The target is a protein from Sneathiella sp. annotated as containing a vesicle transport v-SNARE N-terminal domain, and the sequence here may be only one domain of it.

Target sequence: MAFGAPVAFAANTSATTSESDVSVEDVQAKISETFDSISNYTVDQRDEAVESIKETLAELDQEIDELEADARDQWADMSEATREKTSAALVELRKQRNMLGEQFGAMQQGADSTWDDMKAGLADAWAAVKEAWQNVIGSEKAE

The binder is a nanobody of 113 residues, numbered sequentially along its chain and not by an antibody scheme.

Starting binder: QVQLQESGGGLVQPGGSLRLSCAASGTLSSIDRLGWYRQAPGKERELVASIGRTLLIAYAESVEGRFTISRDNVKNTLYLQMNSLKPEDTAMYYCRDEKSPSWGQGTQVTVSS

In silico complex, binder last:
Amino acid sequence: MAFGAPVAFAANTSATTSESDVSVEDVQAKISETFDSISNYTVDQRDEAVESIKETLAELDQEIDELEADARDQWADMSEATREKTSAALVELRKQRNMLGEQFGAMQQGADSTWDDMKAGLADAWAAVKEAWQNVIGSEKAE
Amino acid sequence: QVQLQESGGGLVQPGGSLRLSCAASGTLSSIDRLGWYRQAPGKERELVASIGRTLLIAYAESVEGRFTISRDNVKNTLYLQMNSLKPEDTAMYYCRDEKSPSWGQGTQVTVSS
Repeated sequence: MAFGAPVAFAANTSATTSESDVSVEDVQAKISETFDSISNYTVDQRDEAVESIKETLAELDQEIDELEADARDQWADMSEATREKTSAALVELRKQRNMLGEQFGAMQQGADSTWDDMKAGLADAWAAVKEAWQNVIGSEKAE
Repeated sequence: QVQLQESGGGLVQPGGSLRLSCAASGTLSSIDRLGWYRQAPGKERELVASIGRTLLIAYAESVEGRFTISRDNVKNTLYLQMNSLKPEDTAMYYCRDEKSPSWGQGTQVTVSS
């Protein structure tokens, strides 16, 4: 009990405690905040960091699944060009999500001496997932 | 059932812009997919743009690059920013929950020189 939920998460917990009341924008912000806060964990806090990231990855996977389902539902309404862009972007999002999982596994199992490198690798992998995610939802625009 | 009210239509010259608003009586982020539809005289209603709870957006080919759909969850309002308007964009515009059986009154957009 060295610390409770971060004050920011405590302030946002009521907005994220019910799936029906929570927007995707709020979920994206929560996930981003979790990965931004990784730099604050010391190696002595590895178990706490791992637990937080596991919970966050479960939320991310749920959102990716819903995004894929939505794309399937909208497929008939998309132009051929938009279908190609959306399909490629979803493949890329899954690829980046898998790479994030690999970095997380390295963080769980790595030697203490590599802790800072593992945190940096995880942060970079999250940035790649975030970019891929934005490309899926932004690929519906013009052209 | 969430009630939706359209506004922001008007008369505009070709090449002009308008922003339509769709005010909701309830929480927009709980709606699986929201859309703007339009109906020109003598034509069937057609989808213009929609946005899902996932933020995935779909545009009709005829408006891609010119129109932008957006959702403000704080104001409970769906928007349609319409740029580079053409006479063929003239129609009554409606916002709607994709699953709803009902239509609002709509807002008229007229593009004329």

The site is largely helical and rich in acidic side chains. It centres on the target's stretch from Glu63 to Thr86, with further patches at Ser20 to Glu25 and around Val136. Every structure and binding verdict here is computed, and none is measured. Each candidate is built on the best design so far, called the reference, and compared with it.

## Candidate 1: G52L

Q: The binder's Gly52, in CDR2, only grazes the target's Asp70. Is the G52L variant a weaker or stronger partner for the target?

A: Much weaker, the prediction says, so the starting design remains the reference. Leu52 rests against the target's Asp70 and Gln74, and the binder's Arg33 loses its salt bridge to Asp70. A bulky, greasy side chain probably crowds a carboxylate that needs polar partners.

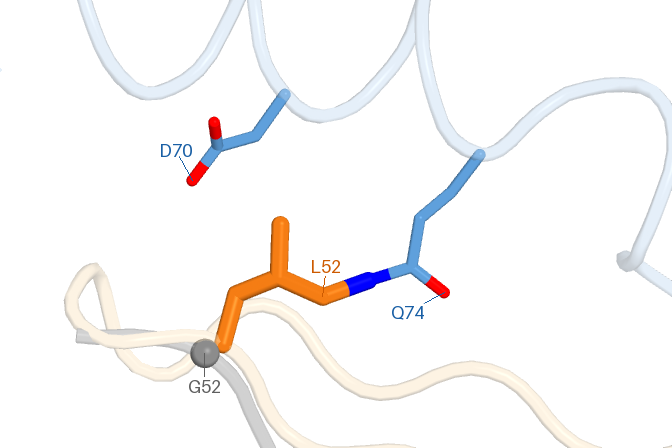
G52L beside the target's Asp70 and Gln74, with the old residue in gray, the new one in orange and target residues in blue. The close-ups each come from a single predicted structure, whose polar contacts are dashed; only those that persist from model to model count as bonds in the text.

## Candidate 2: L56S

Q: The binder's Leu56, also in CDR2, lies against the target's Leu67, Asp70, Ala71, Val136 and Glu140. Does L56S reduce affinity?

A: Yes, predicted affinity falls sharply, and the edit is dropped. The variant cannot be placed reliably on the target, so its contacts are unknown. Small, polar serine presumably cannot cover the nonpolar patch formed by Leu67, Ala71 and Val136.

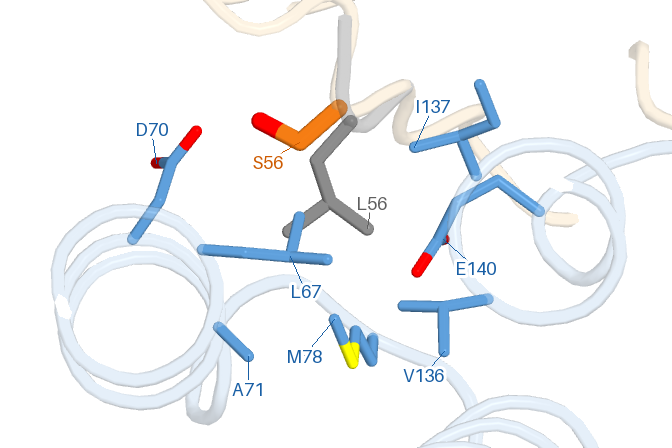
L56S laid onto the earlier design's pose, near the target's Leu67, Asp70, Ala71 and Val136.

## Candidate 3: Y59H

Q: The binder's Tyr59, at the end of CDR2, leans on the target's Lys141. How should we rate Y59H: helps, hurts, or neutral?

A: Neutral in the prediction, and tyrosine stays. His59 makes only faint contact with the target's Asp77, Met78 and Ser79, which suggests that the contact with Lys141 contributes little.

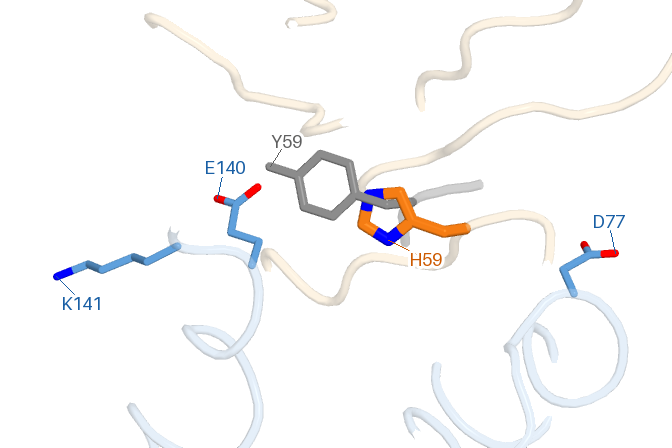
Y59H with the target's Asp77, Glu140 and Lys141.

## Candidate 4: L55G and L56I

Q: In CDR2, the binder's Leu55 touches the target's Val24, Glu25 and Ile137, while Leu56 covers the patch around Leu67, Ala71 and Val136. Say we engineer in L55G and L56I together. Gain, loss, or no real change in binding?

A: A predicted gain, and this becomes the reference. The binder shifts its pose. Gly55 just brushes the target's Asp70 and Ile137, while Ile56 sits against Leu67, Asp70 and Ala71 and hydrogen-bonds through its backbone to Gln74.

The binder's Arg33 trades its salt bridge with Asp70 for one with Asp77. Its Ser50 gains a hydrogen bond to Gln74, and its Arg53 backbone bonds to Asp70. Glycine's flexibility and isoleucine's branched shape may let the loop settle better along the helix, but neither edit can be credited alone.

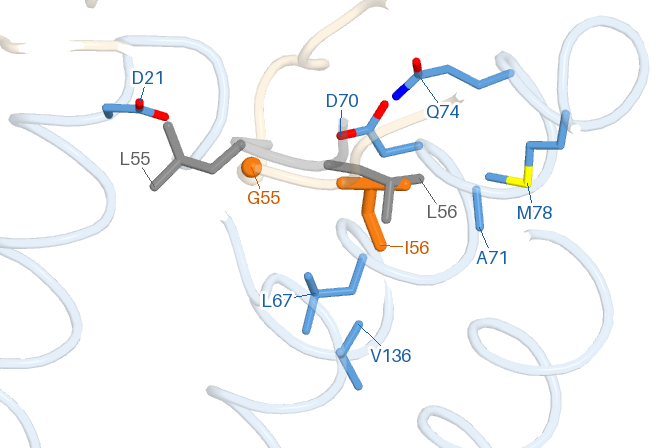
L55G and L56I with the target's Leu67, Asp70, Ala71 and Gln74.

## Candidate 5: G52S

Q: In the new pose, the binder's Gly52 lightly touches the target's Asp70 and Gln74. Is G52S an upgrade?

A: Yes, a predicted upgrade, and the reference now carries G52S, L55G and L56I. Ser52 nestles against Asp70 and hydrogen-bonds to it. A small hydroxyl side chain likely satisfies the carboxylate without the crowding suspected for leucine.

The binder's Arg53 also leaves the target's Asp70 and Asp73 and gains a salt bridge to Glu63. The binder's Ser29 bonds to the backbone of Asp21, and its Ala58 meets Asp77, so the benefit may be spread beyond the new hydroxyl.

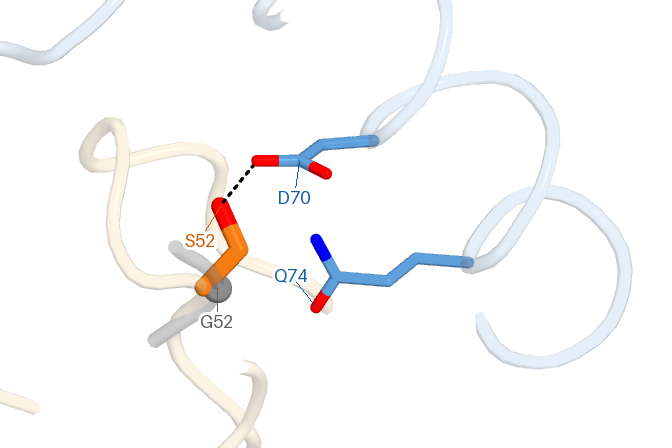
G52S with the target's Asp70 and Gln74.

## Candidate 6: I51Y and R53Y

Q: In CDR2, the binder's Ile51 hardly reaches the target's Gln74, while Arg53 forms salt bridges with Glu63 and Glu66. With I51Y and R53Y, is the binder a weaker or stronger partner?

A: Weaker, it appears from the modelling, and neither edit is kept. Tyr51 only skims the target's Glu25, Gly138 and Glu140, and Tyr53 only skims Thr17, Val24, Glu66 and Asp70. The binder's Ser52 gains a hydrogen bond to Gln74 but loses its snug fit against Asp70, and Ile56 loses its backbone bond to Gln74. Removing a positive charge from beside acidic residues is a plausible cause, though this pair cannot separate the edits.

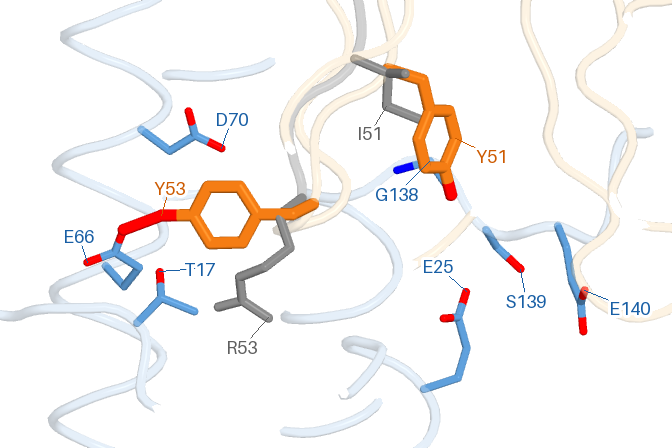
I51Y and R53Y with the target's Thr17, Glu25, Glu66, Asp70 and Glu140.

## Candidate 7: S52H and I57V

Q: The binder's Ser52 hydrogen-bonds to the target's Asp70, and Ile57, further along CDR2, grazes Gln74, Met78 and Thr82. Do S52H and I57V together reduce affinity?

A: Yes, the computed loss is large, and both are discarded. His52 touches Asp70 without the hydrogen bond, and the binder's Arg53 loses its salt bridge to Glu63. Val57 keeps the same light contacts as isoleucine. Bulk at position 52 is the likelier culprit, given the leucine result, although I57V is not tested alone.

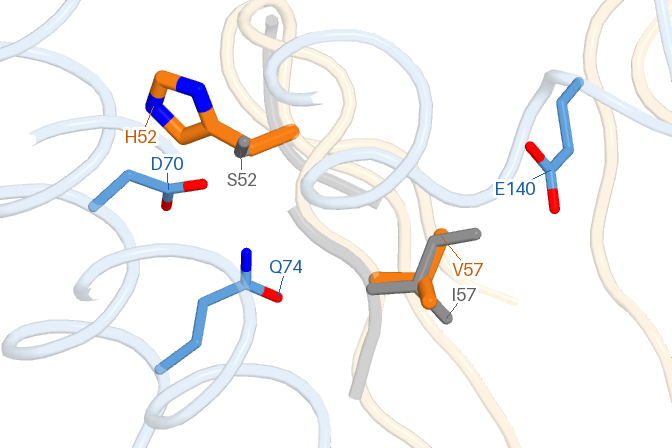
S52H and I57V with the target's Asp70, Gln74 and Glu140.

## Candidate 8: S29T

Q: The binder's Ser29, in CDR1, hydrogen-bonds to the backbone of the target's Asp21 and rests on Ser23. Does S29T help, hurt, or make no difference?

A: It is predicted to be neutral, so serine stays. Thr29 makes the same contacts. It keeps the hydroxyl, and its extra methyl group seems to find room without adding anything useful.

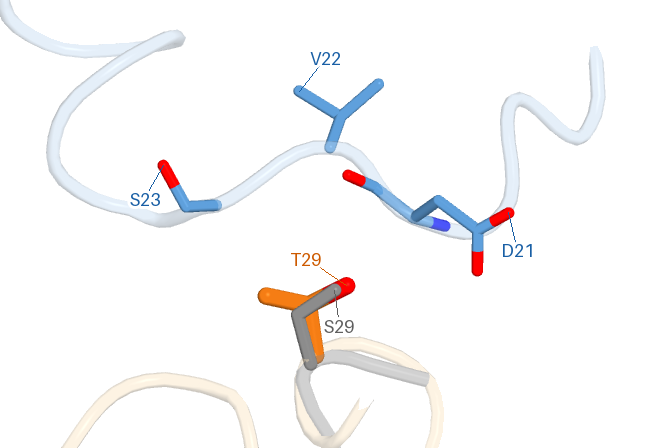
S29T with the target's Asp21, Val22 and Ser23.

## Candidate 9: S30T

Q: Next door in CDR1, the binder's Ser30 lies against the target's Asp21. Say we introduce S30T. Gain, loss, or no real change?

A: No real change in predicted binding, and the reference stands. Thr30 touches both Asp21 and Val22, while the binder's Ser29 loses its hydrogen bond to the Asp21 backbone. These changes may offset each other, or neither may matter much.

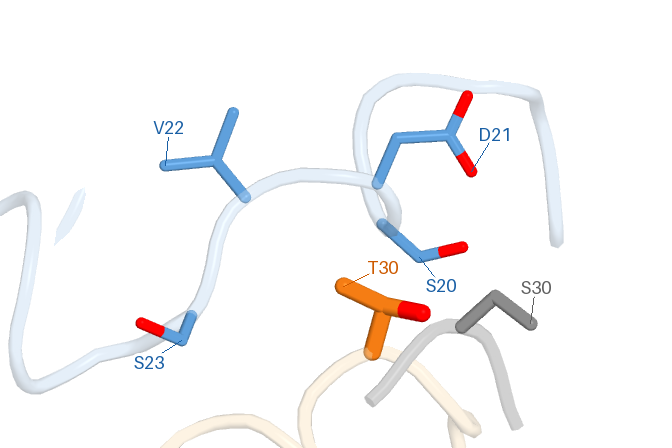
S30T with the target's Ser20, Asp21, Val22 and Ser23.

## Candidate 10: I56Y

Q: The binder's Ile56 sits against the target's Leu67, Asp70 and Ala71, with its backbone bonded to Gln74. Is I56Y an upgrade?

A: No, the prediction is a steep downgrade, and isoleucine stays. No trustworthy pose emerges, so contacts cannot explain the result. With serine also faring badly here, the patch seems to suit a medium-sized aliphatic side chain, and tyrosine may be too long and rigid.

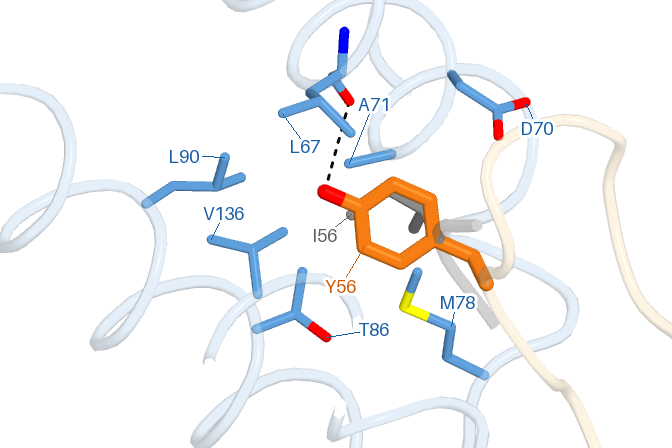
I56Y with the target's Leu67, Asp70, Ala71, Met78 and Val136.

## Candidate 11: S30D

Q: S30D puts a negative charge where the binder's Ser30 meets the target's Asp21. Is this variant a weaker or stronger partner?

A: Apparently neither, as modelled, and it is not adopted. Asp30 makes no lasting contact with the target. It may avoid the like charge by turning toward solvent, giving up a contact of little value.

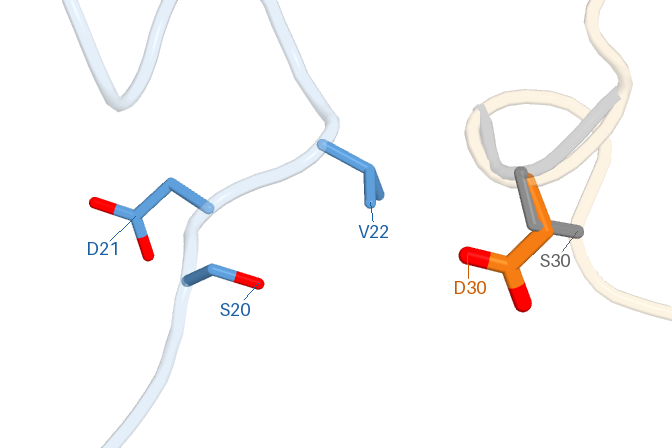
S30D with the target's Ser20, Asp21 and Val22.

## Candidate 12: S30K

Q: S30K instead places a positive charge at Ser30's contact with the target's Asp21. Does it reduce affinity?

A: No, it leaves predicted affinity about as it is, and serine remains. Lys30 lies against Asp21 without forming a salt bridge. Opposite charges probably gain little at the edge of an interface, where water competes for both.

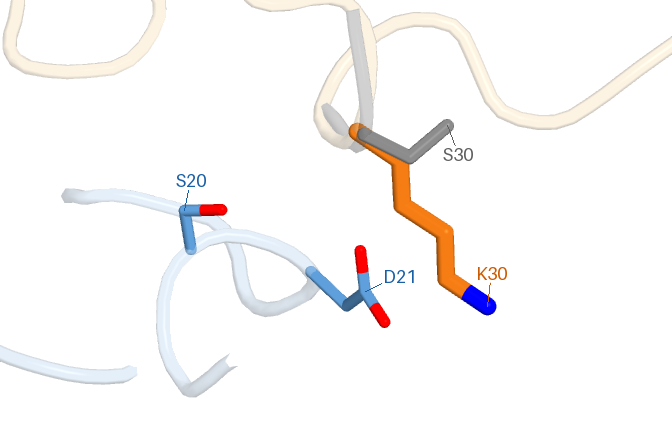
S30K near the target's Ser20 and Asp21, with the old binder laid onto the new pose.

## Candidate 13: S30Y

Q: S30Y swaps the binder's small Ser30, beside the target's Asp21, for an aromatic ring. What is its rating: helps, hurts, or neutral?

A: Neutral by prediction, so the reference is unchanged. Tyr30 touches Asp21, and the binder's Ser29 again loses its bond to that residue's backbone. Position 30 tolerates changes of both size and charge, which suggests that it is exposed and bears little load.

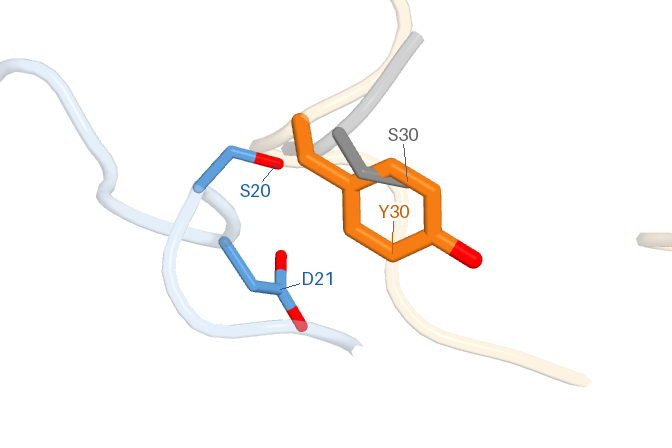
S30Y with the target's Ser20 and Asp21.

## Candidate 14: R53K

Q: The binder's Arg53 pairs with the target's Glu63 and Glu66. Suppose we make R53K. Gain, loss, or no real change?

A: No real change is predicted, and arginine stays. Lys53 gives up the salt bridges and hydrogen-bonds to the backbone of the target's Val22. Those particular bridges therefore seem replaceable, perhaps because lysine still offers a positive charge to an acidic surface.

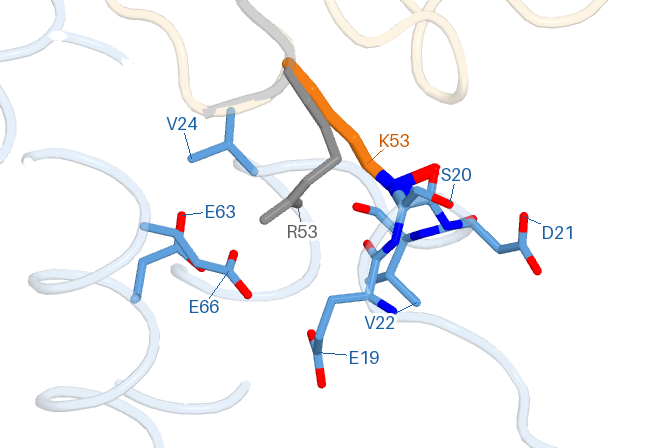
R53K with the target's Val22, Glu63 and Glu66.

## Candidate 15: R53Y

Q: R53Y now comes alone, replacing the binder's arginine that bridges to the target's Glu63 and Glu66. Is it an upgrade?

A: No, a predicted downgrade, and it is set aside. Tyr53 lies against Glu66 and hydrogen-bonds to it, while the binder's Ser29 loses its bond to the Asp21 backbone. That bond also disappears in neutral candidates, so it is an unlikely cause. Since lysine is tolerated, the lost charge or the stiff ring is a better explanation, and this edit could by itself account for the decline in candidate 6.

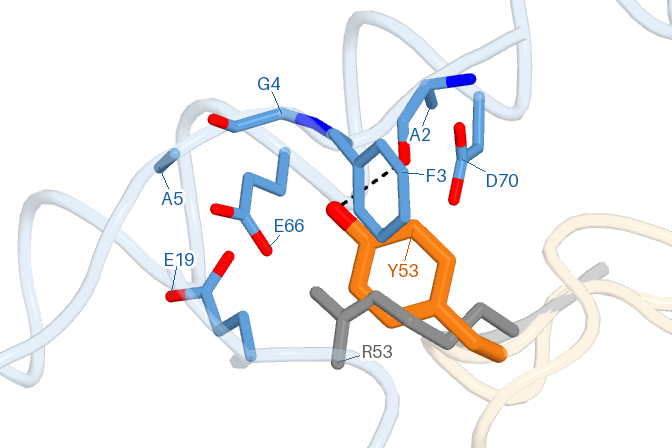
R53Y with the target's Glu19, Glu66 and Asp70.

## Candidate 16: S50N and I56L

Q: The binder's Ser50, in CDR2, hydrogen-bonds to the target's Gln74, and Ile56 covers Leu67, Asp70 and Ala71. Do S50N and I56L make a weaker or stronger partner?

A: Weaker, according to the prediction, and neither is carried forward. Asn50 bonds to both Gln74 and Asp77. Leu56 keeps the backbone bond to Gln74 and touches Asp70, Ala71, Gln74, Met78 and Val136, but leaves Leu67.

Elsewhere the binder loses the Arg33 salt bridge to Asp77, the backbone pairing of Tyr59 with Ser79, and the Glu61 bond to the backbone of Glu80. Asn50 may compete with Arg33 for Asp77, or Leu56 may reseat the loop. Either way, extra local contacts seem to come at the expense of others.

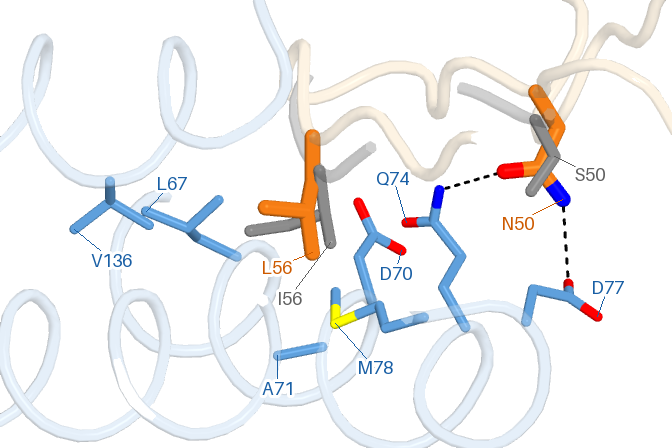
S50N and I56L with the target's Leu67, Asp70, Ala71, Gln74, Asp77 and Met78.

## What the target wants

The best design is candidate 5, carrying G52S, L55G and L56I. It is predicted to bind far better than the starting design, and its interface is modelled with confidence.

Final binder: QVQLQESGGGLVQPGGSLRLSCAASGTLSSIDRLGWYRQAPGKERELVASISRTGIIAYAESVEGRFTISRDNVKNTLYLQMNSLKPEDTAMYYCRDEKSPSWGQGTQVTVSS

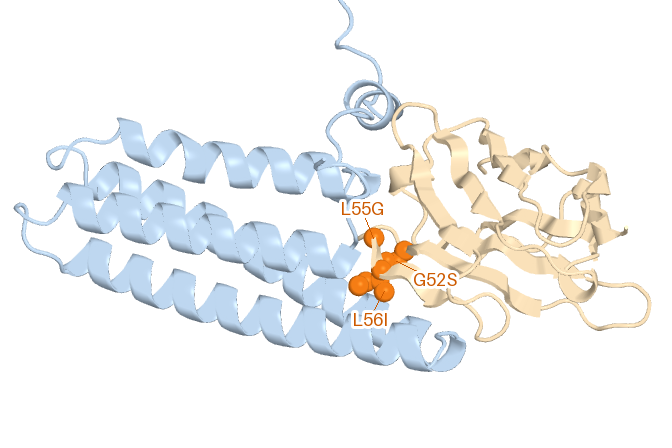
The whole final complex, with the target in pale blue, the binder in pale orange and the side chains that differ from the start as orange spheres.

The predictions favor an interface carried by CDR2 along the target's helix from Glu63 to Asp77. They favor a medium-sized aliphatic residue at binder position 56, over the target's Leu67 and Ala71, best seen as isoleucine paired with Gly55. At position 52 they favor a small hydrogen-bond donor, serine, facing Asp70, and at position 53 a flexible positive side chain, arginine or lysine.

In the final model, the binder's Thr54 also bonds to the target's Asp70, Ser50 to Gln74 and Arg33 to Asp77, while Tyr59, Glu61 and Glu64 engage the stretch from Ser79 to Thr82. Of these, only position 59 is edited alone, accepting histidine in the starting design. Position 29 accepts threonine, and position 30 takes every replacement tried without predicted benefit.

The predictions argue against bulk at position 52, tyrosine at 53, and either serine or tyrosine at 56. They also caution against adding contacts that disturb the existing polar network around the target's Asp70, Gln74 and Asp77.